# Nanobody substitutions against an MSMEG_0570 family protein

The target is an MSMEG_0570 family nitrogen starvation response protein from unclassified Dyadobacter.

Target sequence: MPETYLKVQLPNDREEVIYSPSTIIKQYFEQASVMSLDDFQNNCSQALHHASNRVYERFGYECTSAMGELARVNGLVERIRKEAAEGARLEVVIVSMSE

Starting nanobody, numbered sequentially along the chain: QVQLQESGGGLVQPGGSLRLSCAASGSISSSDTVGWYRQAPGKQREPVAISVREHDTGYAEPVKGRFTISRDNAQNKVYLQMNSLKPEDTAVYYCWLLDGMVYAISWGQGTQVTVSS

A model of the two together, with the target as the first chain:
Amino acid sequence: MPETYLKVQLPNDREEVIYSPSTIIKQYFEQASVMSLDDFQNNCSQALHHASNRVYERFGYECTSAMGELARVNGLVERIRKEAAEGARLEVVIVSMSE
Amino acid sequence: QVQLQESGGGLVQPGGSLRLSCAASGSISSSDTVGWYRQAPGKQREPVAISVREHDTGYAEPVKGRFTISRDNAQNKVYLQMNSLKPEDTAVYYCWLLDGMVYAISWGQGTQVTVSS
Repeated sequence: MPETYLKVQLPNDREEVIYSPSTIIKQYFEQASVMSLDDFQNNCSQALHHASNRVYERFGYECTSAMGELARVNGLVERIRKEAAEGARLEVVIVSMSE
Repeated sequence: QVQLQESGGGLVQPGGSLRLSCAASGSISSSDTVGWYRQAPGKQREPVAISVREHDTGYAEPVKGRFTISRDNAQNKVYLQMNSLKPEDTAVYYCWLLDGMVYAISWGQGTQVTVSS
């Protein structure tokens, strides 16, 4: 099952690479797009849960890598929210997706 | 807030090329992200291309290999070179800028591109 790496630009000039054990993550993001931090977090949650379920259905075990990556994303997002100026619009740029 | 104005749109035959320009009213910093979206009649806006800082570029799948984004920060300009144009590229093209310092996004007013025989 091909793995996917989602490259994003987060607020505070922060570049991150999000790992997915499945290409299903491509259904939740479009390369070259910009989206709100909230939508990014929600789409990551949906994508990584979906990818973990695909691994479970195929191999019979829970994908701890996908759930660990979601936990990492949630932590990054919370830190960004806490550091943000009141009323700031927080945007995420979807740079690329690679296998 | 930076104001953006696109130009260079027009009518072109399939297989042809166009170069869009986007003039910014203020400075484009190396920390800014710039990009292009497009909107065809009756459709939602969709991404086309981005330039993140000075090195990273990204492209939507339908345009990979045919379109190239570039920027000239000294001239406060962003460009989109569009080659091998297809009828499905017909849309209004919008440039946008995300200010990396204040997290504010600015949009241009758009330029029409029509690809037809």

All structures and outcomes here come from computed predictions and comparisons between them, and none is measured.

## The binder's loops at target V34, V95 and D13

Round 1. Binder T57 in CDR2 grazes target V95, and W96 in CDR3 rests against target V34. What do the substitutions T57V and W96Y do?

Result: They are predicted to be strongly harmful, and the starting design remains the incumbent, the best so far. No reliable binding arrangement emerges. Tyrosine may cover the nonpolar valine less well than tryptophan does, but T57V could also be responsible.

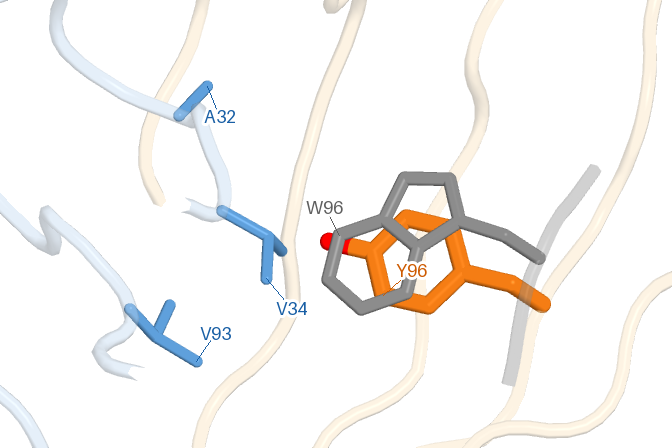
W96Y near target A32, V34 and V93, with the old side chain gray, the new one orange and target residues blue. Each close-up shows one of several predicted models, with close polar atoms joined by dashes; the discussion ignores those that don't recur across predictions.

Round 2. Binder R53 forms a salt bridge with target D13, and I105 contacts target V34. How do R53K and I105L fare?

Result: The predicted effect is positive, and both enter the incumbent. K53 preserves the positive charge and the salt bridge, while L105 lightly brushes target V34, R89 and E91. These contacts do not explain the gain.

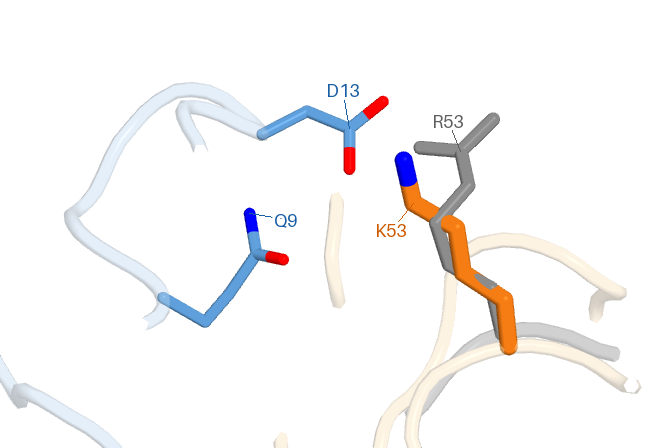
R53K beside target Q9 and D13.

Round 3. Binder I50 sits against target A32, V93 and V95, K53 pairs with target D13, and V102 has no lasting contact. What follows from I50W, K53H and V102Q?

Result: The calculation strongly disfavors the set, and the binder cannot be placed with confidence. Tryptophan may be too bulky for this patch of small nonpolar residues, and mostly uncharged histidine is probably a poorer partner for aspartate.

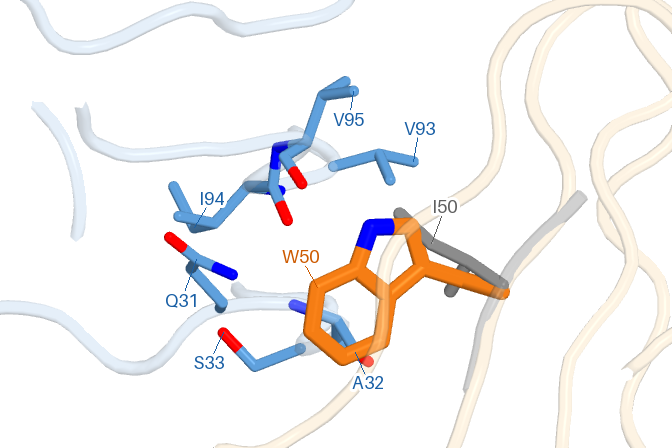
I50W laid onto the earlier design's pose, with target A32, V93 and V95.

Round 4. Binder T33 contacts target V93, and G58 skims target A32 and V95. Binder D56 forms a salt bridge with target K7 but lies near the like-charged target E15. What is the effect of T33S, D56T and G58S?

Result: The combination is predicted to be beneficial and becomes the incumbent. S58 lies against target V95 and hydrogen-bonds to its backbone and to target Q31. S33 only grazes target V93, as T56 does target K7 and V95. The gain may reflect the closer fit at 58, relief of repulsion at 56, or both.

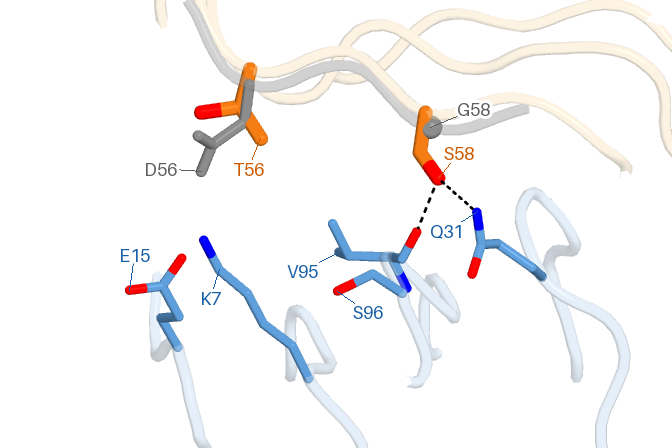
G58S and D56T among target K7, E15, Q31 and V95.

## CDR2 near target Q31 and CDR3 near target P11

Round 5. Binder S33 and T56 touch the target lightly, while Y103 leans on target P11 and N12 and hydrogen-bonds to the latter's backbone. What happens with S33N, T56Y and Y103L?

Result: The set is computed to be unfavorable. N33 meets target V93, and Y56 contacts target V95 and hydrogen-bonds to target E15. L103 keeps target P11 and forms a backbone-to-backbone hydrogen bond with target R89. Binder V52 gains target V95, but S58 no longer packs there and I50 loses target V93. The new contacts may come at the expense of the existing CDR2 fit.

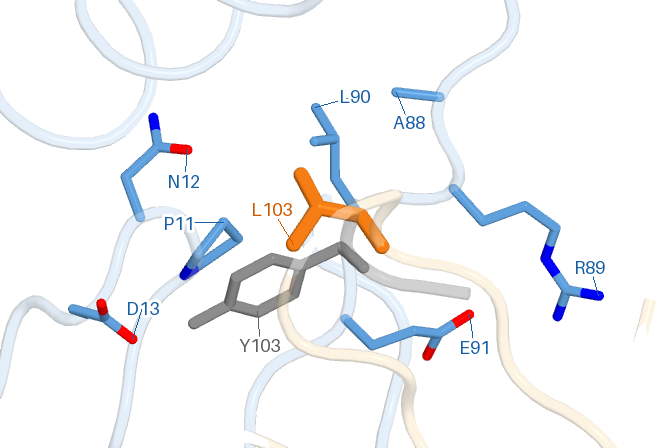
Y103L near target P11, N12 and R89.

Round 6. Binder S58 hydrogen-bonds to target Q31 and V95, the Y59 backbone bonds to target Q31, and Y103 covers target P11 and N12. How do S58T, Y59W and Y103H compare?

Result: They are predicted to be highly deleterious. T58 and W59 retain the hydrogen bonds and T58 adds target A32, but H103 holds only target P11. Binder I50 loses target V95, and W96 loses target V93. Threonine's extra methyl group might displace its neighbors, though no substitution is isolated.

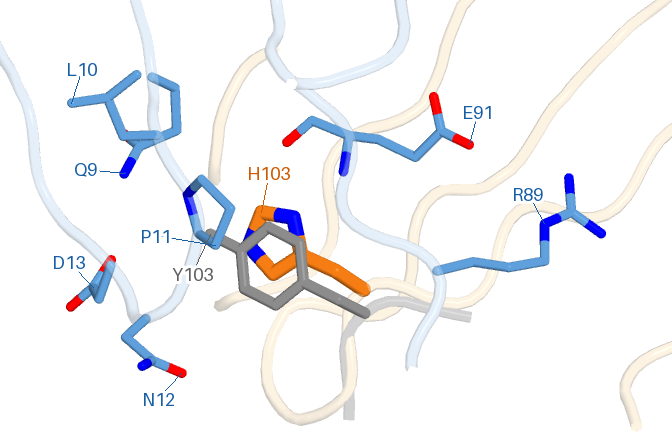
Y103H with target P11, N12 and E91.

Round 7. Binder S58 and Y59 both hydrogen-bond to target Q31, and S58 also engages target V95. What do S58R and Y59R bring?

Result: The predicted effect is negative. R59 keeps its backbone bond. R58 still touches target V95, but loses serine's hydrogen bonds and puts a positive charge near target K7. Binder Y37 and W96 lose packing against target V34 and V93, respectively. Repulsion and bulk at 58 are plausible causes.

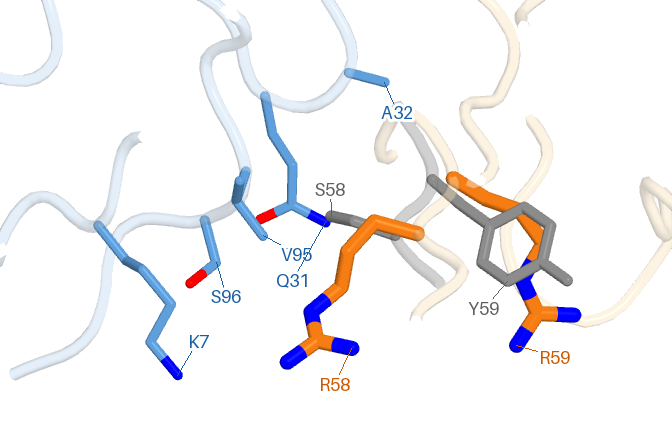
S58R and Y59R beside target K7, Q31 and V95.

Round 8. Binder S58 links target Q31 and V95, and L98 lies against target E91. Where do S58G and L98M lead?

Result: The pair is strongly disfavored by the calculation. G58 merely skims target A32 and V95, M98 reaches target E91 and V93, and binder Y37 loses its packing with target V34. Glycine may leave a gap and loosen CDR2, although methionine could share the blame.

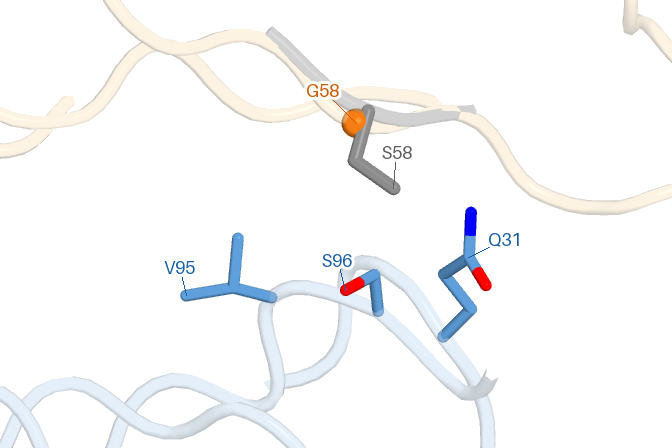
S58G next to target Q31, V95 and S96.

Round 9. Binder S33 grazes target V93, S58 bonds to target Q31 and V95, and Y103 contacts target P11 and N12. What comes of S33I, S58G and Y103R?

Result: The set is predicted to be harmful. I33 meets target Q9 and V93, R103 touches target P11 and bonds to the target E91 backbone, and binder E61 bonds to target Q31. These additions may not offset the lost serine contacts and the separation of binder W96 from target V93.

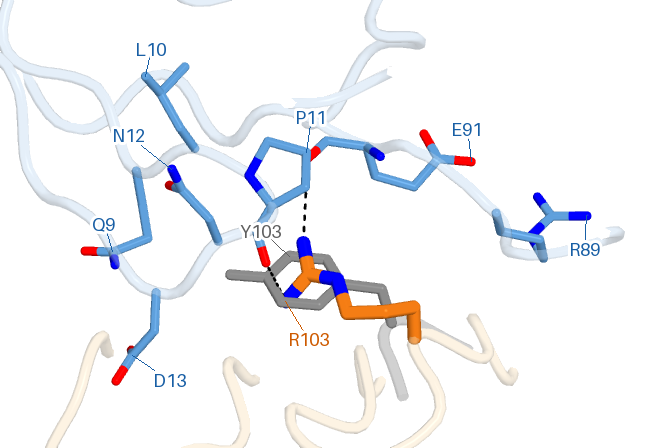
Y103R near target P11, N12 and E91.

## CDR1 and CDR2 along target V93 and V95

Round 10. Binder S33 makes faint contact with target V93, and Y59 bonds through its backbone to target Q31. What do S33G and Y59F change?

Result: The pair is predicted to be neutral, so the incumbent stays. G33 has no persistent contact, F59 keeps the bond, and binder V52 trades target Q9 for V93. Both removed hydroxyl groups appear dispensable, which makes sense at 59 because the backbone supplies the interaction.

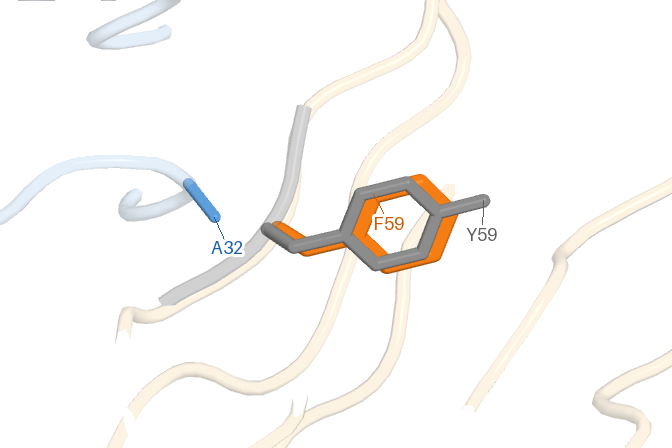
Y59F beside target A32.

Round 11. Binder S33 brushes target V93, T56 brushes target K7 and V95, and S58 bonds to target Q31 and V95. How do S33G, T56L and S58G perform?

Result: They are computed to be unfavorable. G33 has no stable partner, and G58 lacks serine's bonds. L56 contacts target E15, binder H55 hydrogen-bonds to that glutamate, and V52 gains target V93. Since S33G is tolerated in round 10, suspicion falls on the missing side chain at 58 or on nonpolar leucine beside a charge.

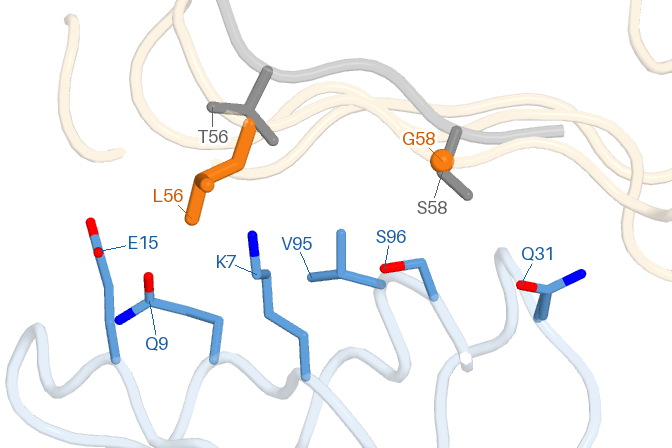
S58G and T56L with target E15, Q31 and V95.

Round 12. Binder I50 nestles among target A32, V93 and V95, while T56 just reaches target K7 and V95. What happens with I50Y and T56W?

Result: The predicted effect is strongly negative, and no dependable complex forms in the model. As in round 3, an aromatic ring at 50 may crowd the patch that isoleucine fits, though W56 adds bulk too.

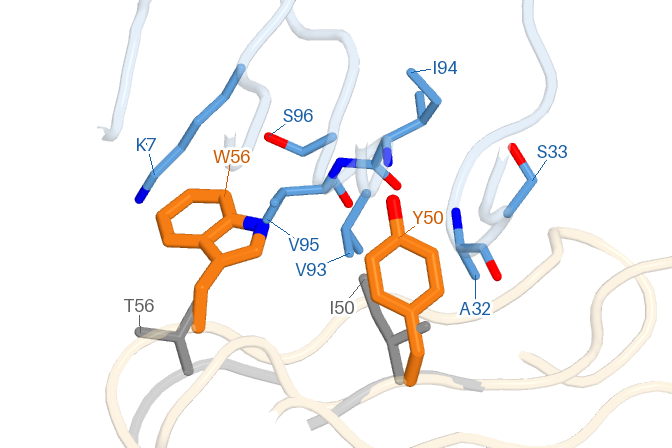
I50Y and T56W laid onto the earlier design's pose, near target K7, A32, V93 and V95.

## CDR3 at target E91 and CDR2 at target A32

Round 13. Binder M101 has no lasting target contact, and Y103 rests on target P11 and N12, bonding to the latter's backbone. What is the effect of M101R and Y103N?

Result: The pair is predicted to be helpful and joins the incumbent. N103 contacts target P11, L90 and E91 and hydrogen-bonds to the E91 backbone. A compact amide may suit this site better than a ring. R101 makes no steady contact, but its charge could still contribute.

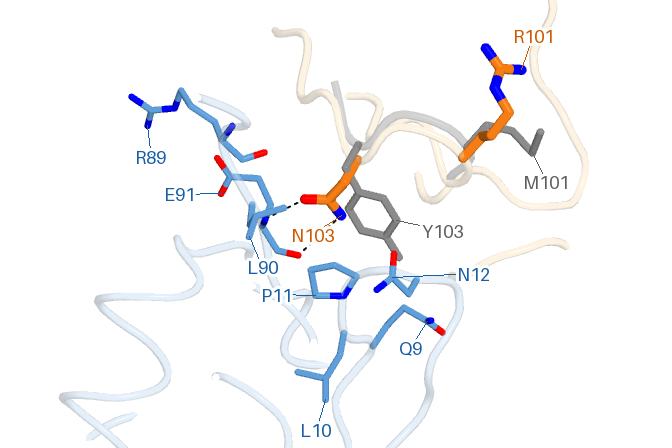
Y103N and M101R near target P11, N12, L90 and E91.

Round 14. Binder S58 hydrogen-bonds to target Q31 and V95, and the Y59 backbone to target Q31. How do S58A and Y59W fare?

Result: They are predicted to be harmless but are not carried forward. A58 lightly touches target Q31, A32 and V95, W59 keeps the backbone bond, and binder I50 loses target V95. Serine's hydrogen bonds thus seem less essential than simply having a small side chain at 58. The tolerance of W59 also suggests that the loss in round 6 involves T58 or H103.

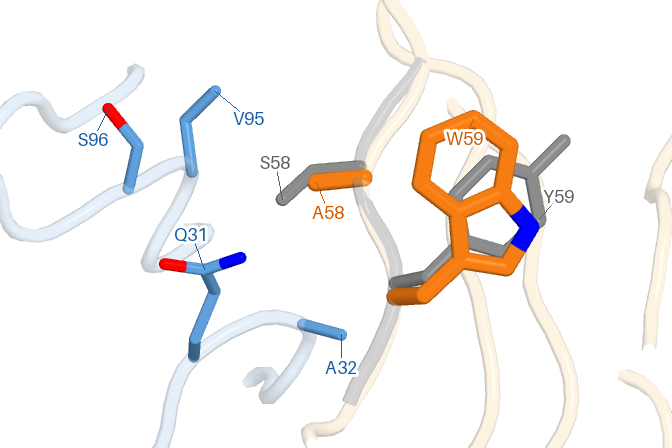
S58A and Y59W beside target Q31, A32 and V95.

Round 15. Binder S33 skims target V93, and N103 contacts target P11, L90 and E91. What follows from S33T and N103S?

Result: The calculation finds little difference, and the incumbent stands. T33 packs against target V93 while binder I50 loses that contact. S103 gives up asparagine's packing but hydrogen-bonds to the backbones of target R89 and E91, suggesting that either small polar residue can serve.

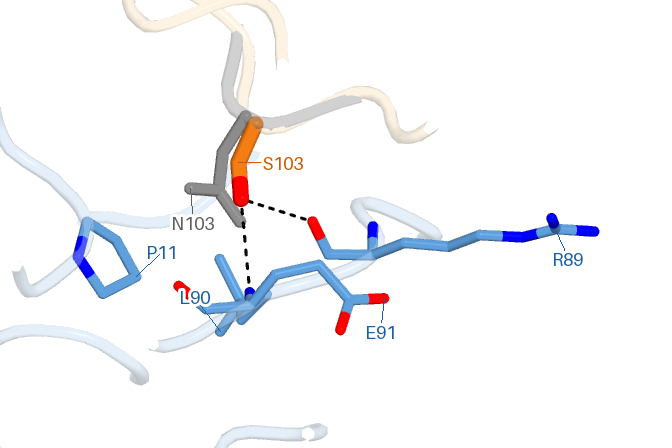
N103S with target P11, R89, L90 and E91.

Round 16. Binder I50 contacts target A32, V93 and V95, and K53 forms a salt bridge with target D13. What do I50F and K53N do?

Result: They are predicted to be severely deleterious, leaving no trustworthy binding geometry. Phenylalanine is nonpolar like isoleucine but may be the wrong shape, and asparagine cannot form the salt bridge. Either could account for the loss.

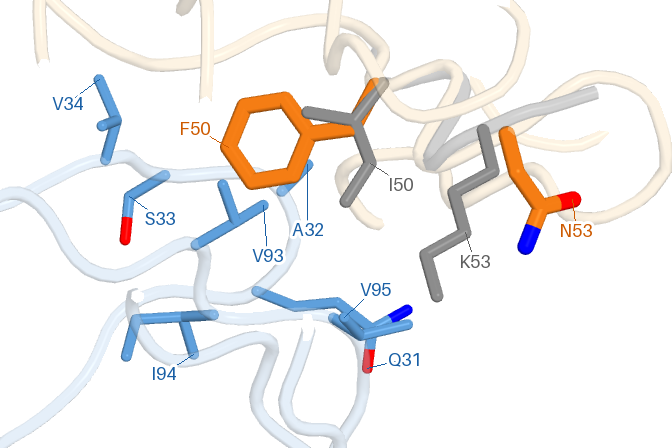
I50F and K53N laid onto the earlier design's pose, with target A32, V93 and V95.

## The whole interface

The best design overall is the incumbent from round 13, carrying T33S, R53K, D56T, G58S, M101R, Y103N and I105L. The calculation strongly favors it over the start and predicts its interface with confidence.

Final sequence: QVQLQESGGGLVQPGGSLRLSCAASGSISSSDSVGWYRQAPGKQREPVAISVKEHTTSYAEPVKGRFTISRDNAQNKVYLQMNSLKPEDTAVYYCWLLDGRVNALSWGQGTQVTVSS

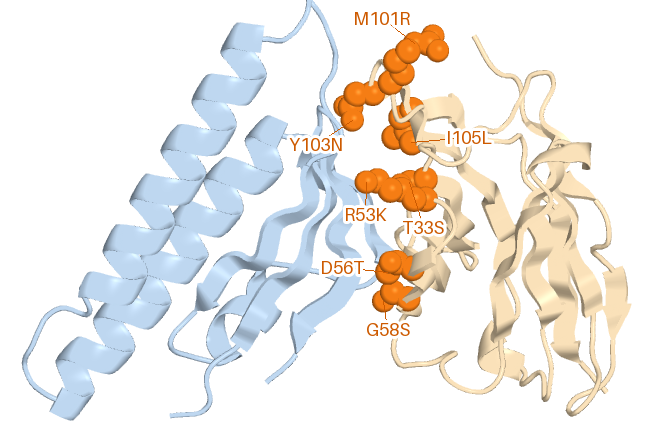
The final complex, with the target pale blue, the binder pale orange and side chains that differ from the start as orange spheres.

The predictions favor a binder that covers target A32, V34, V93 and V95 with closely fitting nonpolar side chains. Binder I50 and W96 do this, joined at target V34 by Y37, L105 and W107. Binder Y37 also bonds to that valine's backbone, while P47 meets target E30, A32 and S33, and L98 meets target E91.

Around this core, the favored binder has lysine at 53 facing target D13, uncharged threonine at 56, serine or alanine at 58, and a small polar residue at 103 that reaches the target E91 backbone. Binder position 33 accepts glycine, serine or threonine, and 59 accepts tyrosine, phenylalanine or tryptophan.

The predictions disfavor designs with an aromatic ring at binder position 50, no positive charge at 53, a large residue at 56, or glycine, threonine or arginine at 58. Because every round combines substitutions, these preferences are inferences from patterns across the variants.